Mutating a minibinder against a HIT family protein

The surface this binder covers, on a HIT family protein from Flavobacteriaceae, centres on an exposed strand rich in phenylalanine. Helices bring aliphatic side chains alongside it, and charged residues line the rim. The binder has 77 residues, and its first strand lies against that target strand.

Target sequence: MLQNCRRRQFFGFSNLNPNAKGHTLCIPKQEINKIFDINDDLYLGLMAFAKKIAIALEKSVPCKRIGMAVIGLEVPHAHVHLIPLNEMNEMRFENKVTLTPEEFLALVATIQGNL

Starting binder: MEELEKIKKLAEKLKKKYPDNKIKAIRPEIDDEDGEGEPAYLALIQDKNGYYYLAIFDEDGNLLDEIPNIKIPYLFQ

Here is the predicted structure of the unmutated complex.
């Protein structure tokens, strides 16, 4: 009973409108509006998941570091932003980049290969 | 390439299964358990009333999971 259910406790999703190449969302399956209302075990699990994805992401995208933010003001489902950073403007949500479908898929495959 | 063709085929299957809904986007799932499961795909779906939800499908279009109540897609802006 069982560890198999944890396969879907969290999932990563390449942001459709990314601030920077590799902008990834880590999303808990459980529907929780505010991040700090989450129970401690789920909170720690989400952060551990986000860290694993961030490590893979840093290997996958040329960047100085991976930025992390939790906001959720307009989406009533807690999620963690992971953004490869070279400049501070990449943490500004009005800053966007465009990727082709091929670029998105190649990036996802690279991230998965680095997990 | 291969993954793009799988996504195009999945999109066609989903359009047939959900003719009243709009499939706004499909992306491969990124998870930390790649060996546990088969490839899975996240679809952003808009229902006929304009509300959004996330659904997870295998490459054959079988529904694996859902996250309801995505009413504003700022998650994907």
């Amino acid at each position: 009973m069982l560890q198999n259910c944890r396969r879907r406790q969290f999932f990563g999703f390449s942001n459709l409108n990314p601030n920077a190449k590799g902008h990834t969302l880590c999303i808990p399956k459980q529907e929780i509006n505010k991040i700090f209302d989450i129970n401690d075990d789920l909170y720690l699990g989400l952060m551990a998941f986000a860290k694993k994805i961030a490590i893979a992401l840093e290997k996958s995208v040329p960047c100085k570091r991976i930025g992390m933010a939790v906001i959720g003001l307009e989406v009533p489902h807690a999620h963690v932003h992971l953004i490869p950073l070279n400049e501070m403007n990449e943490m500004r949500f009005e800053n966007k980049v465009t990727l082709t479908p091929e670029e998105f898929l190649a990036l996802v495959a690279t991230i998965q290969g680095n997990l | 390439m291969e993954e793009l063709e799988k996504i195009k085929k999945l999109a066609e299957k989903l359009k047939k299964k959900y003719p009243d809904n709009k499939i706004k986007a499909i992306r491969p799932e990124i998870d930390d358990e790649d060996g546990e499961g088969e490839p899975a795909y996240l679809a952003l779906i808009q229902d006929k009333n304009g509300y959004y939800y996330l659904a997870i499908f295998d490459e054959d279009g079988n529904l694996l999971d859902e996250i309801p109540n995505i009413k504003i897609p700022y998650l994907f802006q």

Every structure and every change in binding described here is computed, and none is measured.

In the starting model, binder I30 makes a backbone hydrogen bond with target G12. Binder L42 and F76 cover target F13, while binder P28 rests on target L105 and V108. Binder E29, D32 and D65 form salt bridges with target R8, K52 and K29, respectively. Each design is made from the best one so far, the reference, and compared with it. Mutations are carried forward only when their design becomes the reference.

The E36->Q variant is predicted to keep the affinity of the reference. Neither side chain at this position in the binder's second strand holds a lasting contact with the target, so removing the charge probably disturbs little.

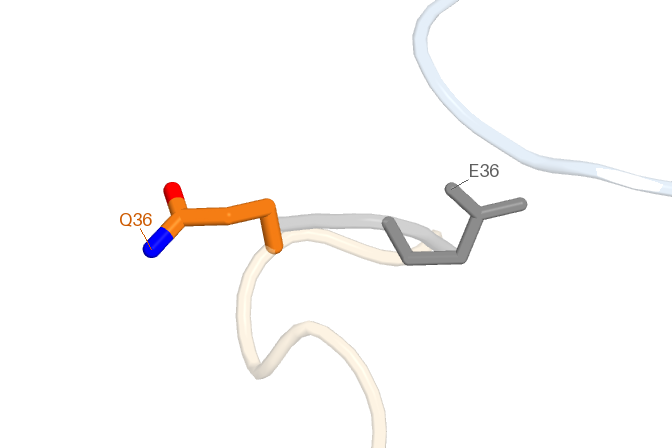
E36->Q, with the old binder laid onto the new pose, the old side chain gray and the new one orange; target residues, blue in close-ups, are too distant to appear here. Each close-up shows one of several predicted models, with close polar atoms joined by dashes; a bond that most other predictions lack is treated as absent in the text.

Carrying L54->M, the binder is about unchanged in predicted binding. In its third strand, leucine only grazes target F11, whereas the longer methionine reaches target F11, F13 and I27. The extra contact brings no clear benefit, and leucine stays.

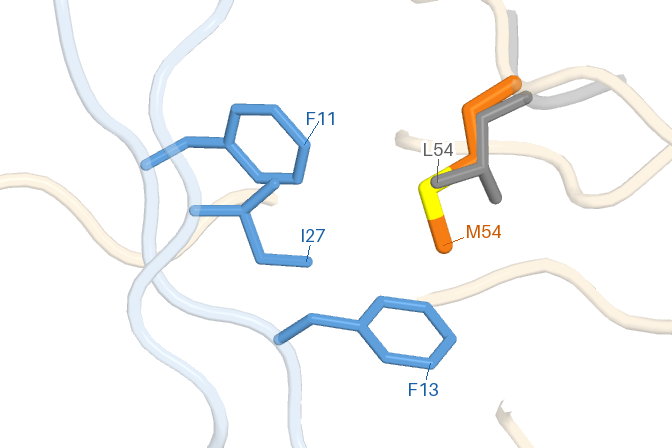
L54->M beside target F11, F13 and I27.

The modelled interface after A40->E is plausibly as stable as before. Alanine in the second strand has no regular partner, and glutamate finds a salt bridge with target R8. However, binder I30 loses its backbone bond to target G12, which may cancel the gain.

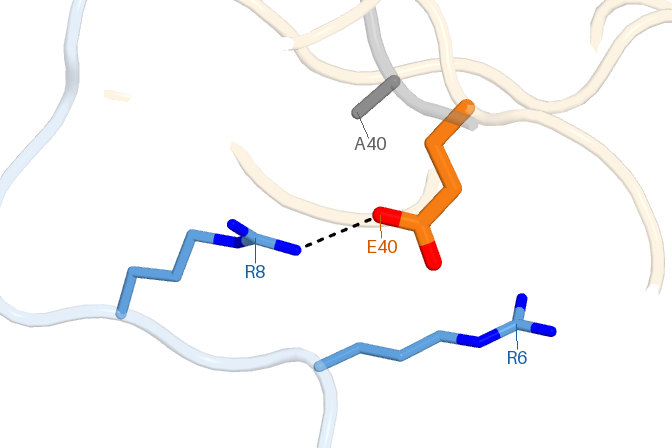
A40->E with target R6 and R8.

The D31->Q + I72->Q variant is expected to gain affinity, and becomes the reference. In the first strand, aspartate only skims target F49, I53 and L115, while glutamine lies against target R8 and makes a backbone hydrogen bond to target Q112. Binder loop residue 72 gives up a faint contact with target V75. Removing a charge near hydrophobic residues could help, but neither mutation is tested alone.

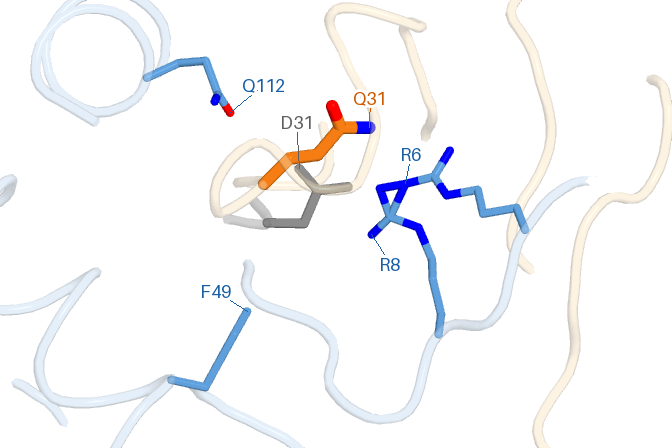
D31->Q among target R6, R8, F49 and Q112.

With I30->L + D32->S, predicted binding stays level with the reference. Leucine preserves the backbone bond to target G12 and adds contact with target I53 and V108. Serine surrenders the aspartate's packing against target F49 and its salt bridge with target K52. These effects may offset each other, or both may be small.

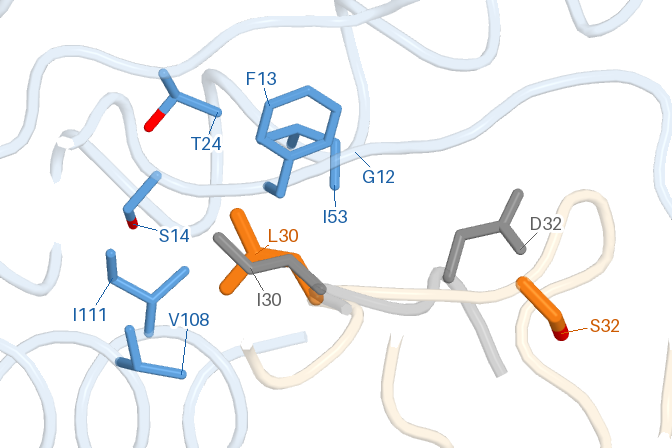
I30->L + D32->S with target residues including G12, F13, I53 and V108.

After L42->W + Y74->E, the modelled interface is plausibly less stable. Tryptophan in the second strand touches target F13, as leucine does. The binder's loop tyrosine lies against target E74 and V75, and its glutamate replacement retains only V75. The pose shifts, and binder A25 leaves target L16. Either the bulk of tryptophan or repulsion between the glutamates could be responsible.

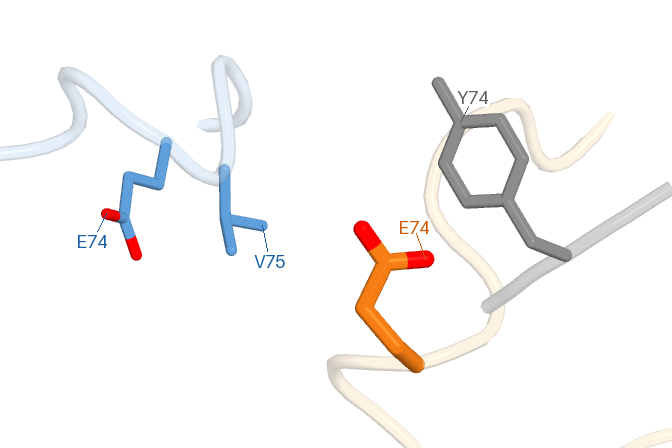
Y74->E near target E74 and V75, with the old binder laid onto the new pose.

The G37->L variant is predicted to gain affinity. Glycine in the second strand offers the target no sustained contact, but leucine settles against target F49, K52, I53 and L115. Covering this largely hydrophobic patch is the likely benefit. The binder also shifts, losing some contacts from its first helix and bringing its D32 against target R8. This design is now the reference.

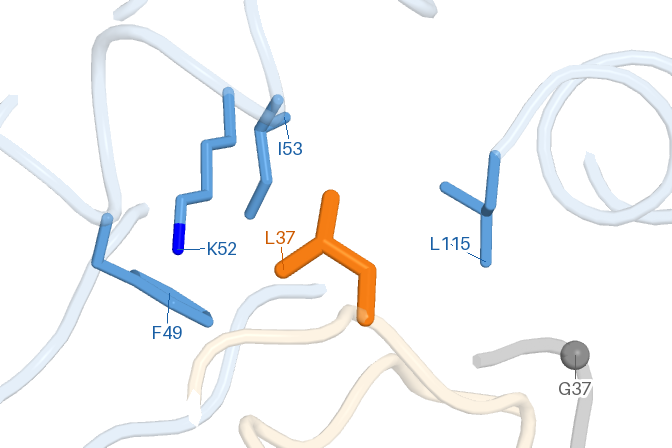
G37->L with target F49, K52, I53 and L115, the old binder laid onto the new pose.

Carrying K71->R, the binder is essentially unchanged in computed binding. The loop lysine makes a backbone hydrogen bond to target E31, which arginine merely brushes. Elsewhere, binder E38 gains a salt bridge with target R8, possibly compensating.

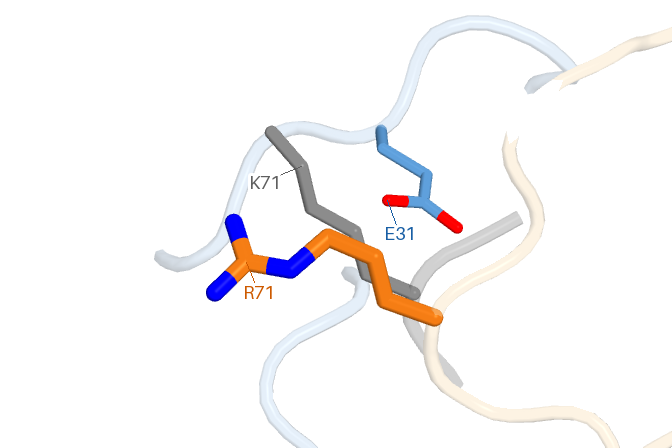
K71->R beside target E31.

The interface after P28->N + F76->S is predicted to be far less stable. In the reference, binder P28 sits on target L105 and V108, and binder loop residue F76 covers target F11 and F13. The variant cannot be placed reliably, so its contacts are unknown. Making both hydrophobic contacts polar is a reasonable explanation, although the cost cannot be divided between them.

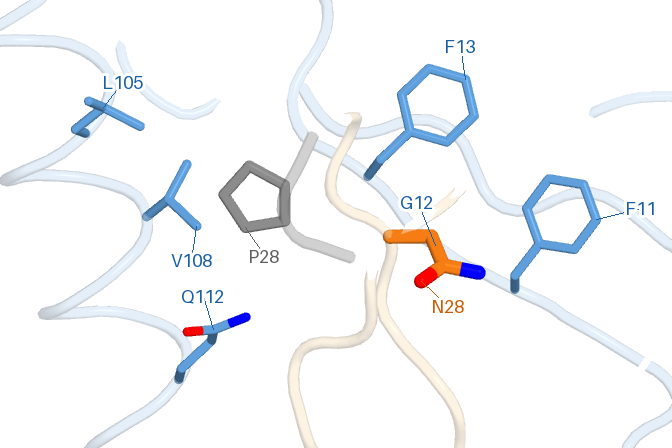
P28->N near target L105 and V108, with the variant laid onto the earlier design's pose.

The I30->N variant is expected to lose affinity. The backbone bond to target G12 survives, but in a shifted pose the side chain leaves target L115 and lies against target G12 and F13. An amide is costly to take out of water, and probably suits these nonpolar surroundings less well than isoleucine or leucine.

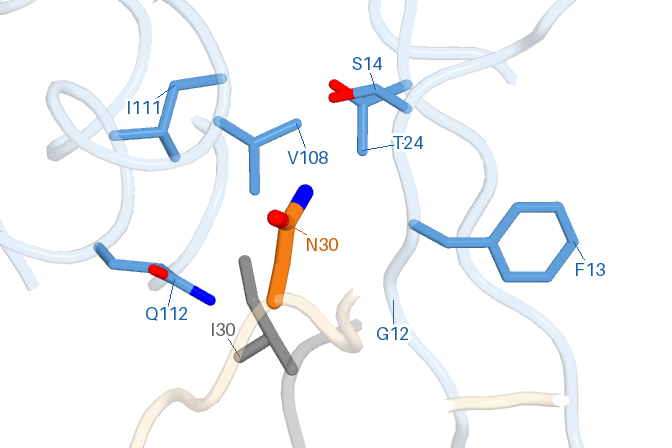
I30->N with target residues including G12, F13, V108 and I111.

Carrying P28->E + L37->R, the binder is impaired in predicted binding. Glutamate keeps the proline's contact with target V108 but loses target L105. Arginine abandons the whole patch around target F49 that leucine covers, and the pose moves. Both mutations put charge where a nonpolar side chain meets the target, so either may contribute.

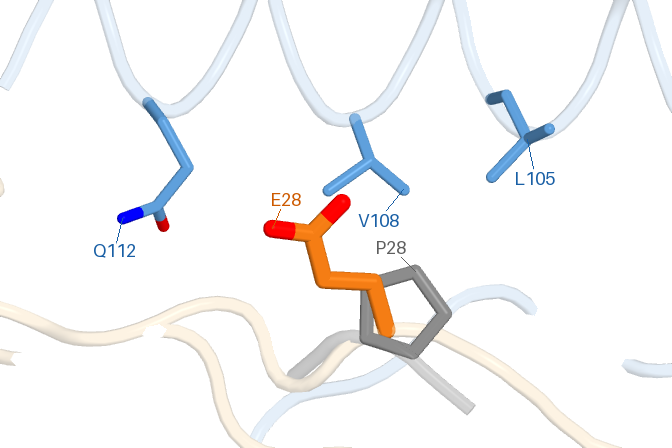
P28->E with target L105, V108 and Q112.

The modelled interface after L4->R is plausibly as stable as the reference's. Arginine in the first helix retains the leucine's contact with target L105 and adds a salt bridge to target E102. Such pairs often yield little where water competes for the charges, which may be the case here.

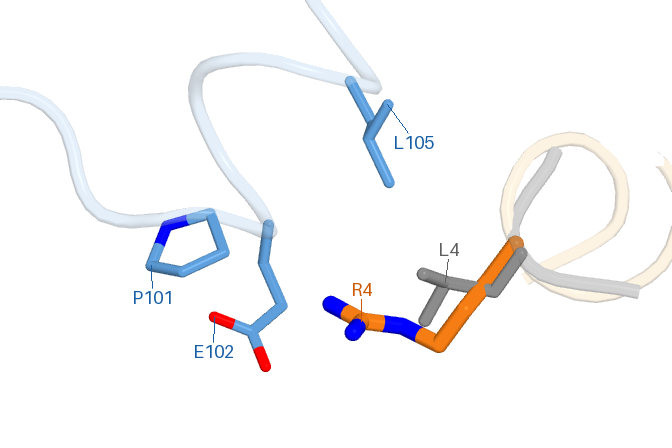
L4->R beside target P101, E102 and L105.

The I30->A + D32->R variant is predicted to lose affinity. Alanine keeps the backbone bond to target G12 but no longer reaches target L115. In this reference, binder D32 nestles against target R8, F10 and F49 and hydrogen bonds to the backbone of target Q9 and F10; arginine makes only glancing contacts. Either loss could matter. The earlier tolerance of serine at 32 comes from a different pose and does not settle the question.

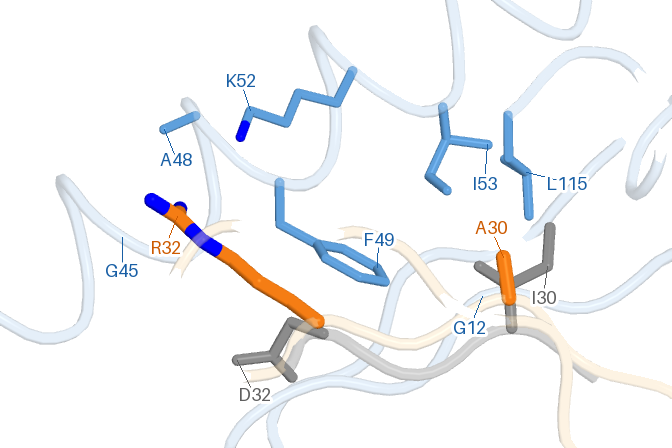
I30->A + D32->R with target residues including G12, F49, K52 and L115.

With D34->T, computed binding is weaker than in the reference. The binder's loop aspartate lies against target R7 and forms a salt bridge with it, whereas neutral threonine scarcely reaches it. Loss of that charge pair is the simplest reading.

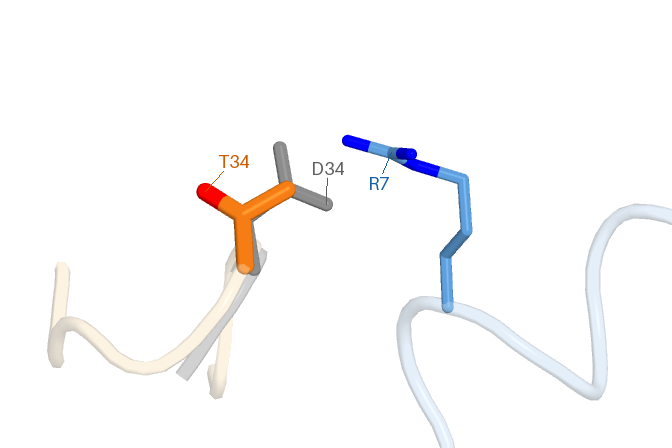
D34->T beside target R7.

After E29->I, the modelled interface is plausibly far more stable, and this design becomes the reference. Glutamate in the first strand contacts target F11 and makes a backbone hydrogen bond to target Q112. Isoleucine lacks that bond here but covers both target F11 and F13. Nearby, binder D32 gains a bond from its own backbone to that of target F10. A nonpolar, beta-branched residue probably suits both the aromatic surface and the extended conformation needed for strand pairing.

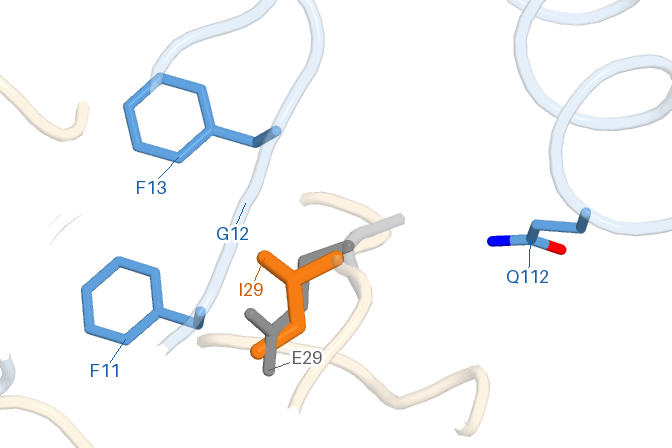
E29->I with target F11, G12, F13 and Q112.

The L54->Y variant is expected to keep about the same affinity. Leucine's marginal contact with target F11 disappears, and tyrosine finds no steady partner. Together with the methionine result, this suggests that binder position 54 contributes little.

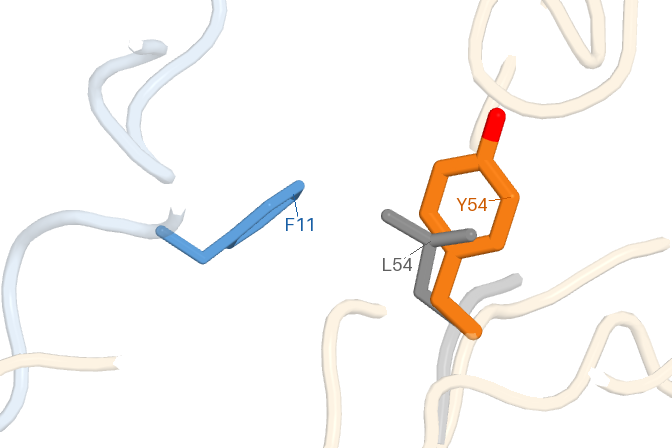
L54->Y near target F11.

Carrying R27->Y + K71->R, the binder is improved in predicted binding, and both mutations are kept. Tyrosine in the first strand meets target F13 and L16, just as arginine does, while binder residue 71 again loosens its hold on target E31. Since K71->R alone is neutral in an earlier reference, tyrosine is the likelier contributor. Its unchanged partners do not explain the gain, though a ring may match them better than a charged group.

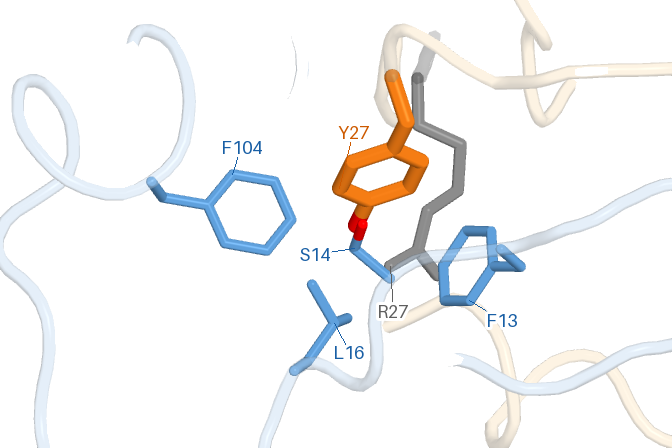
R27->Y with target F13, S14, L16 and F104.

That design is the best overall. It carries R27->Y + E29->I + D31->Q + G37->L + K71->R + I72->Q, has a confidently modelled interface, and is predicted to bind far better than the start.

Final binder: MEELEKIKKLAEKLKKKYPDNKIKAIYPIIQDEDGELEPAYLALIQDKNGYYYLAIFDEDGNLLDEIPNIRQPYLFQ

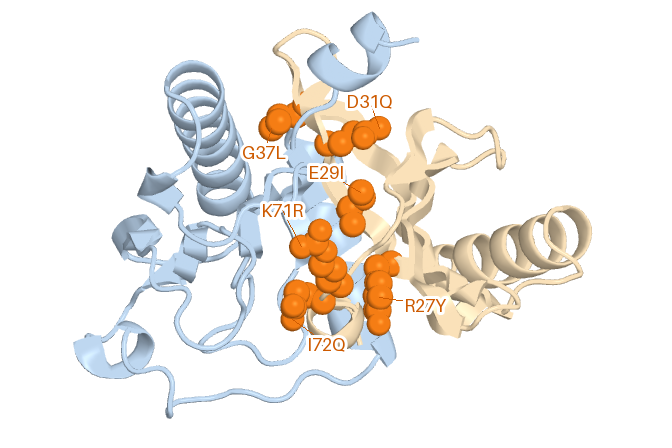
The whole final complex, with the target pale blue, the binder pale orange and side chains that differ from the start as orange spheres.

Against this target, the predictions favor a binder strand that pairs with the backbone of target F10 and G12 and covers the neighboring surface with nonpolar side chains. On the binder, that means isoleucine at 29 over target F11, isoleucine or probably leucine at 30, and leucine at 37 against target F49, I53 and L115. Tyrosine at 27 appears to suit target F13 and L16. Binder P28, L42, Y74 and F76 are worth preserving, although the evidence for each comes from paired mutations.

Near target R7 and R8, the predictions favor aspartate at binder position 34, and more tentatively at 32, where it bonds to the target backbone. They argue against putting polar or charged residues into the hydrophobic contacts, and show no clear reward for new salt bridges from binder positions 4 and 40 or for longer side chains at 54.